The target is arsenate reductase, an enzyme that reduces arsenate to arsenite.

Target sequence: MTVTIYHNPACGTSRTVLGMIQDAGITPEIVLYLKTPPSREKLEELVKQTGLTPRGLLRQKGALYEELGLANEDISDEAILDAMAAHPELINRPIVVTPLGACLCRPKELVLEILPKP

Starting minibinder, 94 residues: SEANELFLAAEERIYDVFRERGVDTDPDDDSEEERAFQRFFLALADGIEEFRARGMNDVSDFFRRATDRVRDAFRELIRVLGVDDLTLDDFANR

This is the structural model for those sequences.
Amino acid sequence: MTVTIYHNPACGTSRTVLGMIQDAGITPEIVLYLKTPPSREKLEELVKQTGLTPRGLLRQKGALYEELGLANEDISDEAILDAMAAHPELINRPIVVTPLGACLCRPKELVLEILPKP
Amino acid sequence: SEANELFLAAEERIYDVFRERGVDTDPDDDSEEERAFQRFFLALADGIEEFRARGMNDVSDFFRRATDRVRDAFRELIRVLGVDDLTLDDFANR
Repeated sequence: MTVTIYHNPACGTSRTVLGMIQDAGITPEIVLYLKTPPSREKLEELVKQTGLTPRGLLRQKGALYEELGLANEDISDEAILDAMAAHPELINRPIVVTPLGACLCRPKELVLEILPKP
Repeated sequence: SEANELFLAAEERIYDVFRERGVDTDPDDDSEEERAFQRFFLALADGIEEFRARGMNDVSDFFRRATDRVRDAFRELIRVLGVDDLTLDDFANR
């Protein structure tokens, strides 16, 4: 089974979800999205696959989030996608994609819905 | 991929050492600690690509041959975490 995790090693939730995938007997493909940012097109795909909005994938905290005024609800989905594409630190994590679905695994237990059952 | 597997092995080893030392491995969002961890892992990922491009794949040897960028980021991380007595050899000799 092919599993991809958009991973930040500095993030405890991201590491815990990685461990849950490994505990299921799966070695996932790792995308270090801060090093290899997903394209604008990939972000659109992830939004669709997760069933979220662009704001739903947005990390809604931090200095850049505040500086760009992203809390303003009048900001369009397109502008949020542009911001995440330009500034990958704005992407929330971890995002996991499997043949069963895709999810922003916050809370971490959501990953279990898209992994094989024990 | 081989780079993927080397990165996972390095990550695991790093956090094993930090946990043994009692380091808080879940820093507050946007903290100095989180930024130091992020800079370190970005440097690590670049170093692993270079290491693999030379046909090498041993995680202990990777730490022994750490690039200047990895060493600089490590020094800042251990300063911020308050564990200045750690060295990259502590990861190499596991």

The site on the target spans the loop from His7 to Cys11, a helix bearing Arg15 and Leu18, the stretch from Pro28 to Lys35, and a basic patch of Arg59, Lys61, Arg93 and Arg106. Every structure and binding outcome here is a computational prediction, and none comes from an assay. Mutated positions always belong to the binder, and the residues they contact belong to the target.

The first candidate changes aspartate 26 to asparagine and glutamine 38 to glutamate. Asp26, in a loop, grazes Gly12 and Arg15, while Gln38, in helix 2, brushes Asn8, Ala10 and Leu34. The pair is predicted to be advantageous and becomes the running best. Glu38 hydrogen-bonds to Asn8 and rests against Leu34, a plausible source of the gain, though neither mutation is tested alone.

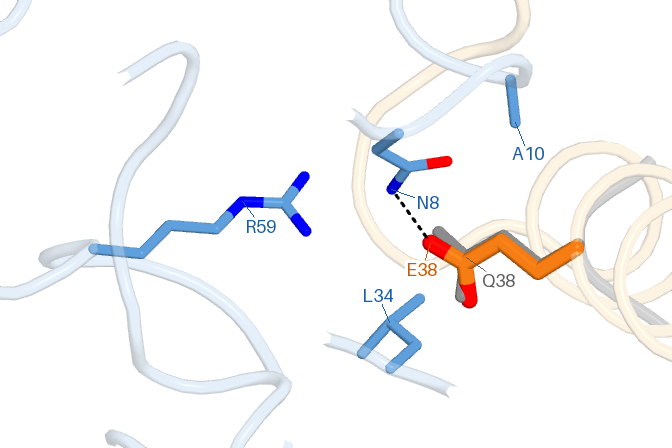
Glutamine 38 to glutamate, with the old side chain gray, the new one orange, and target Asn8, Ala10 and Leu34 blue. Dashes in these pictures mark polar contacts in a single prediction; a bond that most other predictions lack is treated as absent in the text.

Next come leucine 8 to threonine and aspartate 46 to glutamate. Leu8, in helix 1, lies against Leu18 and Ile30, and Asp46, in helix 2, pairs with Lys35. The candidate underperforms in silico. Both replacements make only glancing contact, suggesting that threonine is too small and polar for this hydrophobic patch, or that the longer acid is poorly placed.

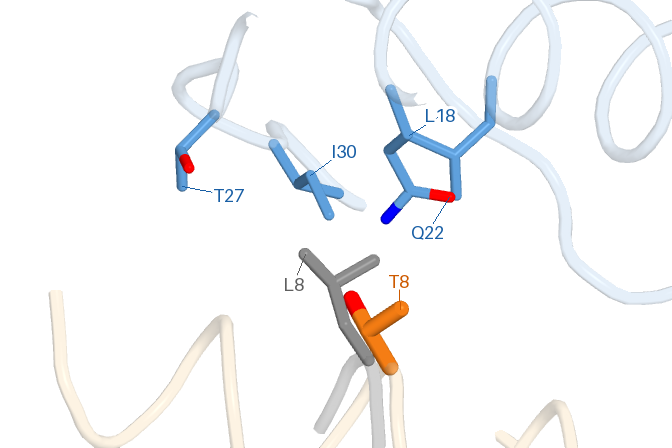
Leucine 8 to threonine, beside target Leu18, Gln22 and Ile30.

Another candidate combines isoleucine 14 to threonine, aspartate 29 to glutamate and arginine 69 to glycine. Only the loop residue Asp29 engages the target, through salt bridges to Arg59 and Lys61. The combination is predicted to bind more tightly, and all three mutations are kept. Binder Glu29 also reaches Arg93 and Arg106, so its extra length probably suits the basic patch, although the other mutations may contribute.

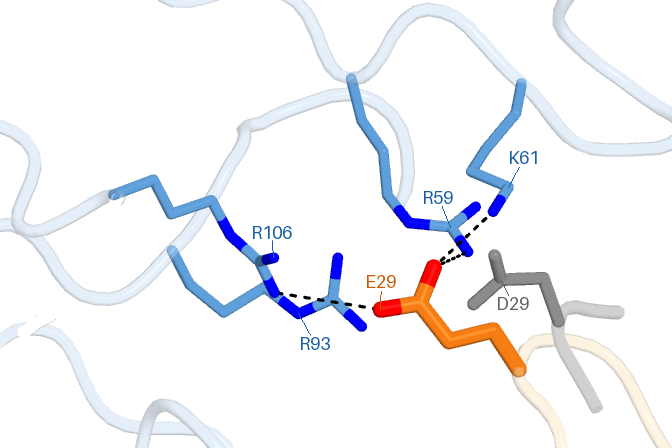
Aspartate 29 to glutamate, among target Arg59, Lys61, Arg93 and Arg106.

Glutamate 11 to lysine is paired with leucine 42 to isoleucine. Glu11, in helix 1, hydrogen-bonds to His7 and touches Pro9; Leu42, in helix 2, covers Leu34 and Lys35. The pair is expected to hurt badly. Lys11 loses His7, Ile42 loses Lys35, and binder Asn4 releases the target backbone. The charge reversal may displace helix 1.

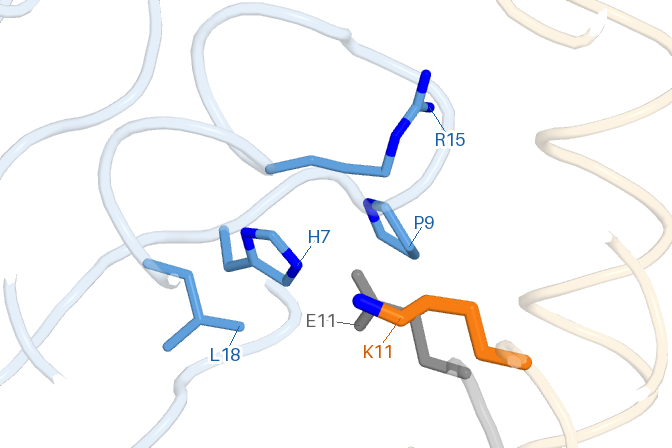
Glutamate 11 to lysine, near target His7, Pro9 and Arg15.

Glutamate 11 to methionine replaces the same His7 partner, alongside arginine 52 to alanine and arginine 65 to glutamine, both without steady target contact. This candidate is predicted to bind more weakly. Met11 touches Pro9 and Leu18, but hydrophobic contact apparently does not replace the hydrogen bond.

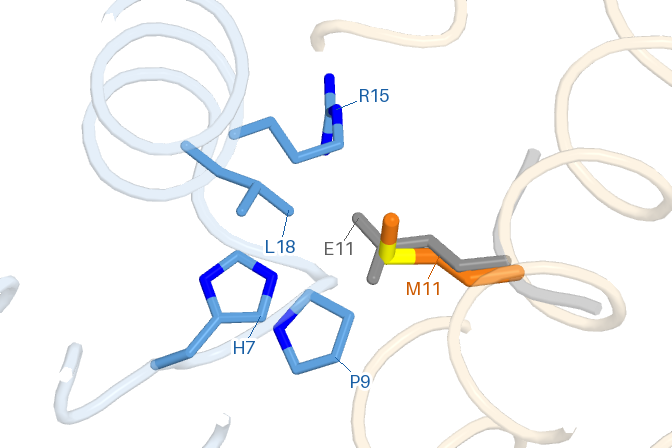
Glutamate 11 to methionine, near target His7, Pro9 and Leu18.

The next set is asparagine 4 to serine, glutamate 11 to aspartate, phenylalanine 41 to isoleucine and alanine 45 to leucine. Asn4 hydrogen-bonds to the backbone of Pro28 and Ile30, Glu11 holds His7, Phe41 meets Pro9, and Ala45 meets Lys35. The set is predicted to be severely damaging. Ile41 and Leu45 maintain packing, but Ser4 and Asp11 lose the hydrogen bonds, probably because they are too short.

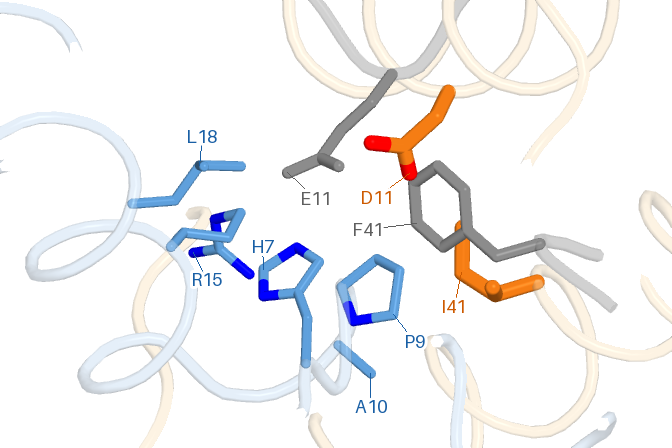
Glutamate 11 to aspartate and phenylalanine 41 to isoleucine, around target His7 and Pro9.

Glutamate 2 to alanine and aspartate 89 to glutamate, both outside the interface, accompany asparagine 26 to glycine and glutamate 38 to glutamine. In the running best, Asn26 hydrogen-bonds to Arg15 and Glu38 to Asn8. The candidate underperforms in silico. Gln38 keeps the same contacts, while Gly26 gives up its bond and binder Glu29 loses Arg106. Those losses, or the removal of negative charge, could be responsible.

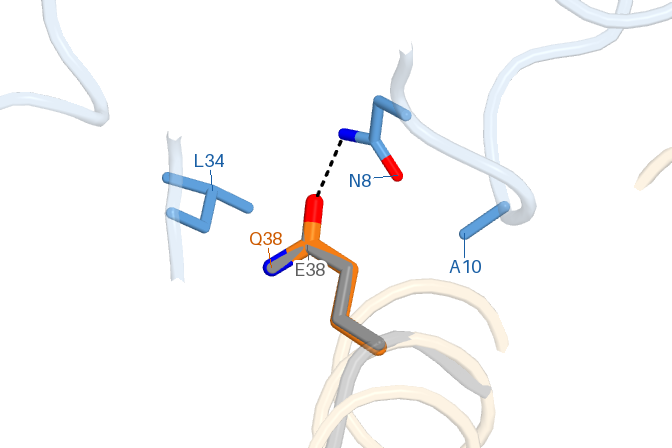
Glutamate 38 to glutamine, beside target Asn8, Ala10 and Leu34.

Asparagine 4 to valine, glutamate 11 to tyrosine, asparagine 26 to glutamate and phenylalanine 41 to tryptophan come together. The old residues contact the Pro28 and Ile30 backbone, His7, Arg15 and Pro9, respectively. The candidate is predicted to bind far more weakly. Trp41 makes broad contact and Glu26 pairs with Arg15, yet binder positions 4, 8, 11 and 15 all lose interactions. Gains elsewhere seem unable to offset a loosened helix 1.

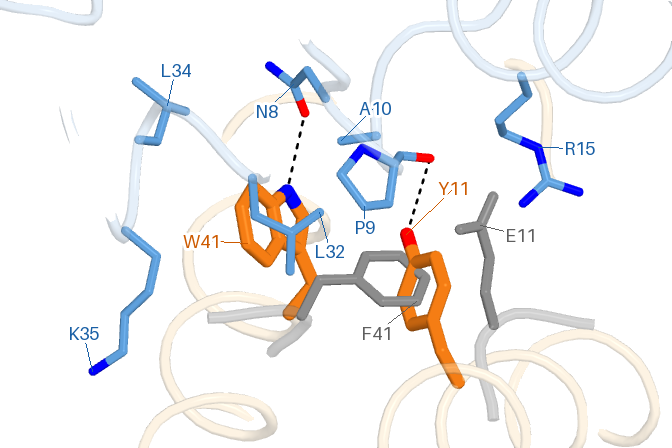
Phenylalanine 41 to tryptophan and glutamate 11 to tyrosine, around target Asn8, Pro9 and Leu32.

Another candidate changes phenylalanine 7 to threonine, leucine 8 to glutamine, asparagine 26 to glutamate and glutamate 34 to leucine. Phe7 covers Pro9 and Leu32, Leu8 covers Leu18 and Ile30, Asn26 bonds to Arg15, and Glu34 pairs with Arg93. The result is predicted to be highly damaging. Gln8 finds Gln22, Glu26 pairs with Arg15 and Leu34 meets Ala10, but Thr7 disengages. Binder Asn4 and Glu11 also lose their hydrogen bonds, suggesting that hydrophobic packing positions them.

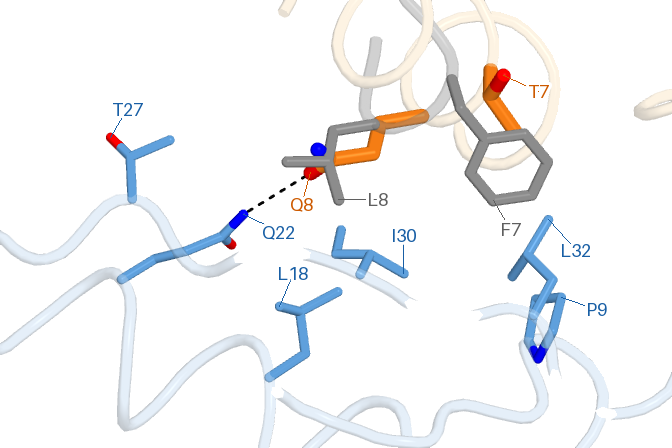
Leucine 8 to glutamine and phenylalanine 7 to threonine, facing target Pro9, Gln22, Ile30 and Leu32.

Phenylalanine 7 to serine and glutamate 38 to serine replace the ring over Pro9 and Leu32 and the acid bonded to Asn8. The pair is expected to hurt. Both serines only skim the target, and binder Asn4 again loses its backbone bonds. Both positions probably need more reach.

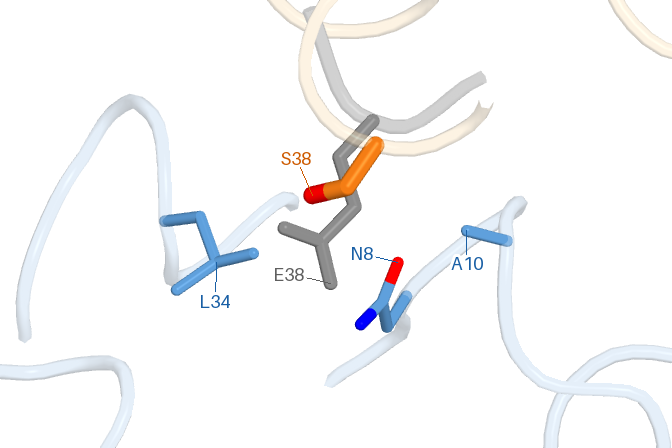
Glutamate 38 to serine, beside target Asn8, Ala10 and Leu34.

Next are leucine 8 to isoleucine, glutamate 11 to leucine, glutamate 29 to aspartate and glutamate 34 to phenylalanine. The old residues engage Leu18 and Ile30, His7, the basic patch and Arg93, respectively. This candidate is predicted to bind more weakly. Phe34 settles against Ala10 and Cys11, but Ile8 loses Leu18, Leu11 loses His7, and Asp29 loses Lys61 and Arg106. These losses likely outweigh the new packing.

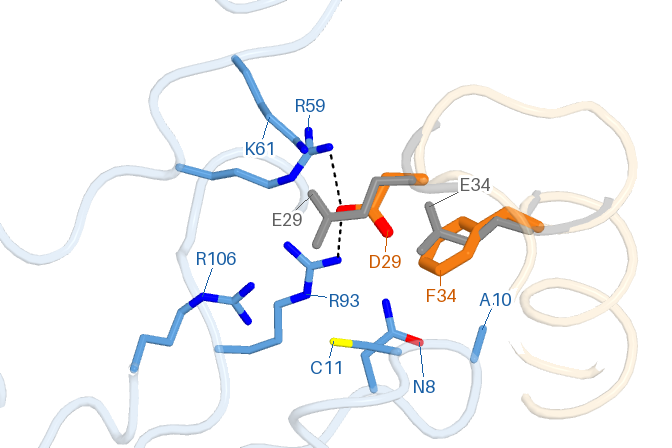
Glutamate 29 to aspartate and glutamate 34 to phenylalanine, near target Ala10, Cys11, Arg59 and Arg93.

Tyrosine 15 to glutamate joins glutamate 29 to asparagine and alanine 45 to leucine. Tyr15, in helix 1, lies along Arg15 and hydrogen-bonds to it and the Pro9 backbone; binder Glu29 holds the basic patch, and Ala45 touches Lys35. The candidate underperforms heavily in silico. It cannot be placed reliably on the target, so its contacts offer no explanation.

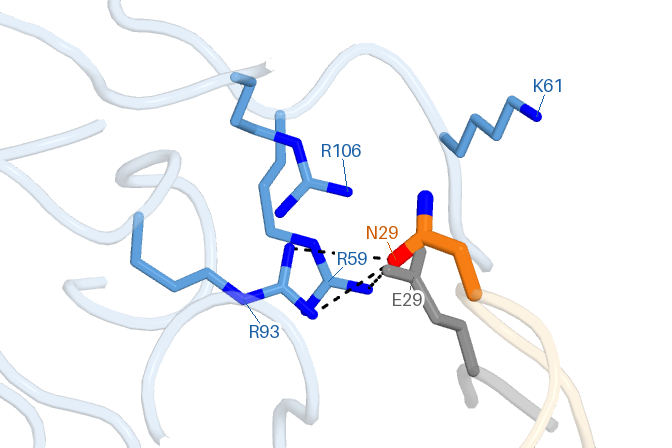
Glutamate 29 to asparagine, with target Arg59, Lys61, Arg93 and Arg106.

Glutamate 5 to aspartate and isoleucine 78 to threonine, at positions lacking steady contact, accompany tyrosine 15 to tryptophan and glutamate 34 to phenylalanine. Tyr15 engages Pro9 and Arg15, and Glu34, in helix 2, pairs with Arg93. The candidate outperforms the running best in silico and replaces it. Trp15 retains the Pro9 backbone bond and Arg15 packing, Phe34 covers Ala10 and Cys11, and Asp5 grazes Thr27. Added aromatic surface may more than repay the lost salt bridges, though no mutation is isolated.

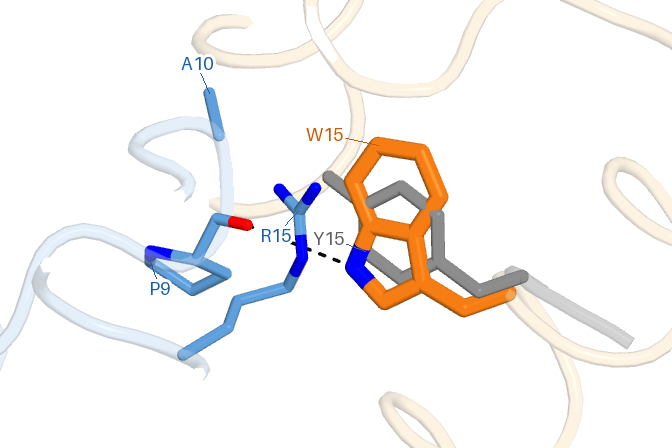
Tyrosine 15 to tryptophan, beside target Pro9, Ala10 and Arg15.

Tryptophan 15 to aspartate, phenylalanine 34 to methionine and alanine 45 to tryptophan alter the rings lying on Arg15 and Cys11 and the small residue against Lys35. They are expected to hurt greatly. Met34 keeps the packing, Trp45 shifts to Leu32, and Asp15 pairs with Arg15 but loses the Pro9 backbone. A salt bridge appears to be a poor substitute for the ring and its hydrogen bond.

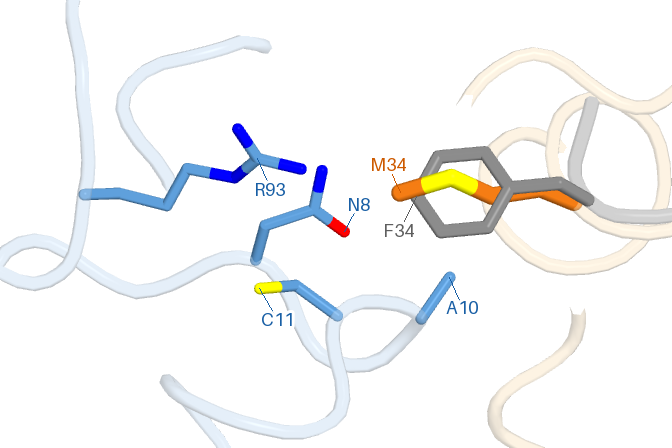
Phenylalanine 34 to methionine, near target Ala10, Cys11 and Arg93.

Another set is glutamate 11 to aspartate, phenylalanine 34 to tyrosine, leucine 42 to phenylalanine and glutamate 49 to arginine. Glu11 holds His7, Phe34 covers Ala10 and Cys11, and Leu42 and Glu49 both engage Lys35. The set is predicted to be damaging. Tyr34 adds hydrogen bonds to Asn8 and Arg93, and Phe42 preserves packing. The likelier costs are Asp11 falling short of His7 and Arg49 abandoning the Lys35 salt bridge.

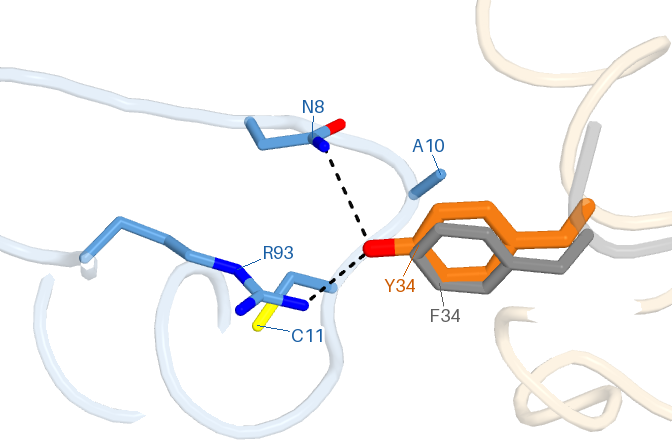
Phenylalanine 34 to tyrosine, near target Asn8, Ala10, Cys11 and Arg93.

Tryptophan 15 to glutamate, glutamate 38 to proline and glutamate 49 to tyrosine replace partners of Arg15, Asn8 and Lys35, respectively. The candidate is predicted to bind much more weakly. Glu15 scarcely reaches Arg15, while Pro38 and Tyr49 offer only packing, against Ala10 and Lys35. Lost polar bonds probably matter, and proline may also distort helix 2.

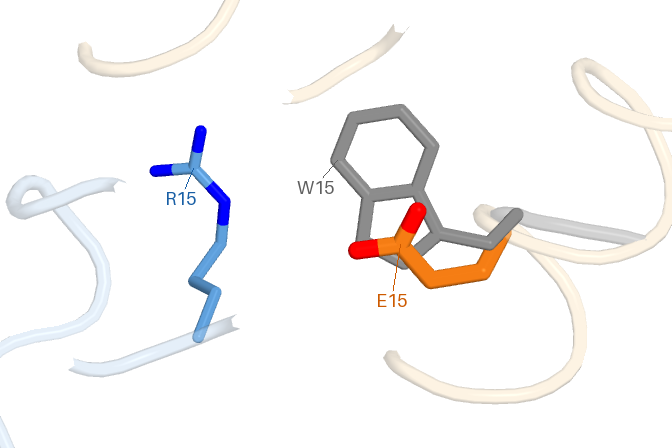
Tryptophan 15 to glutamate near target Arg15, with the old binder overlaid on the new pose.

Tryptophan 15 to tyrosine and asparagine 26 to aspartate restore starting residues at positions that both contact Arg15. The pair is predicted to be tolerated, with essentially no change, and the running best stays. Tyr15 keeps the Pro9 bond and adds one to Arg15, while Asp26 loses its own. Either ring seems to serve, although opposing effects could cancel.

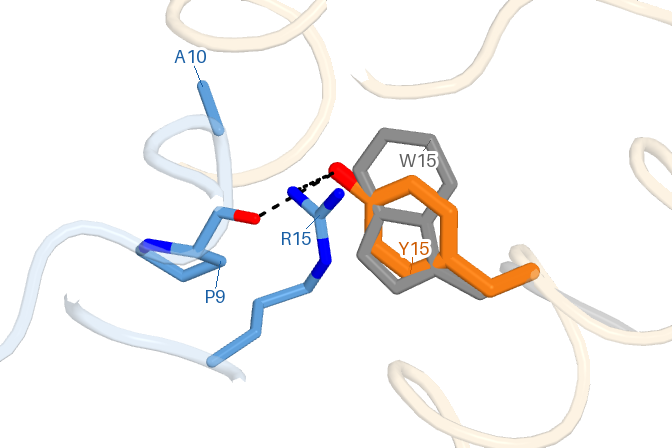
Tryptophan 15 to tyrosine, beside target Pro9, Ala10 and Arg15.

The overall best is the candidate that introduces Asp5, Trp15, Phe34 and Thr78 on top of the retained Thr14, Asn26, Glu29, Glu38 and Gly69. It is predicted to bind far more tightly than the start, with a confidently modelled interface.

Final sequence: SEANDLFLAAEERTWDVFRERGVDTNPDEDSEEFRAFERFFLALADGIEEFRARGMNDVSDFFRRATDGVRDAFRELTRVLGVDDLTLDDFANR

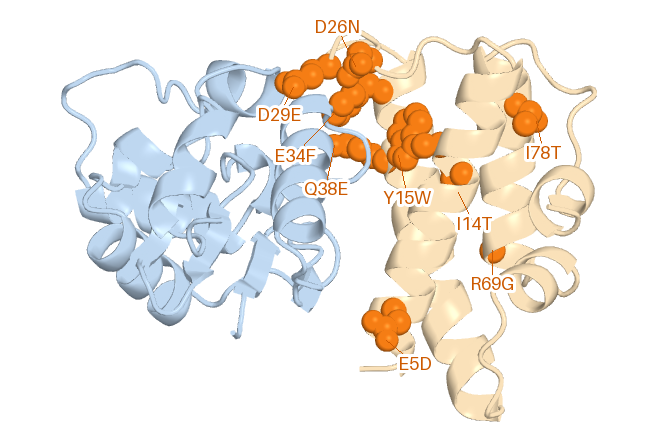
The final complex, target pale blue and binder pale orange, with side chains that differ from the start as orange spheres.

The predictions favor a binder anchored through helix 1, bearing in mind that every mutation is judged in combination. There, Asn4 bonds to the target backbone, hydrophobic Phe7 and Leu8 cover Pro9, Leu18, Ile30 and Leu32, and Glu11 reaches His7. Position 15 suits an aromatic hydrogen-bond donor, tryptophan or tyrosine, lying along Arg15.

Beyond that helix, the predictions favor glutamate at binder position 29 for the basic patch, phenylalanine at 34 over Ala10 and Cys11, and glutamate at 38 for Asn8. Nonpolar residues at 41, 42 and 45 and acids at 46 and 49 complete the face against Pro9, Leu34 and Lys35. The predictions disfavor replacing binder Glu11, putting polar residues at 7 or 8, placing an acid at 15, and buying new contacts at the expense of the helix 1 anchors.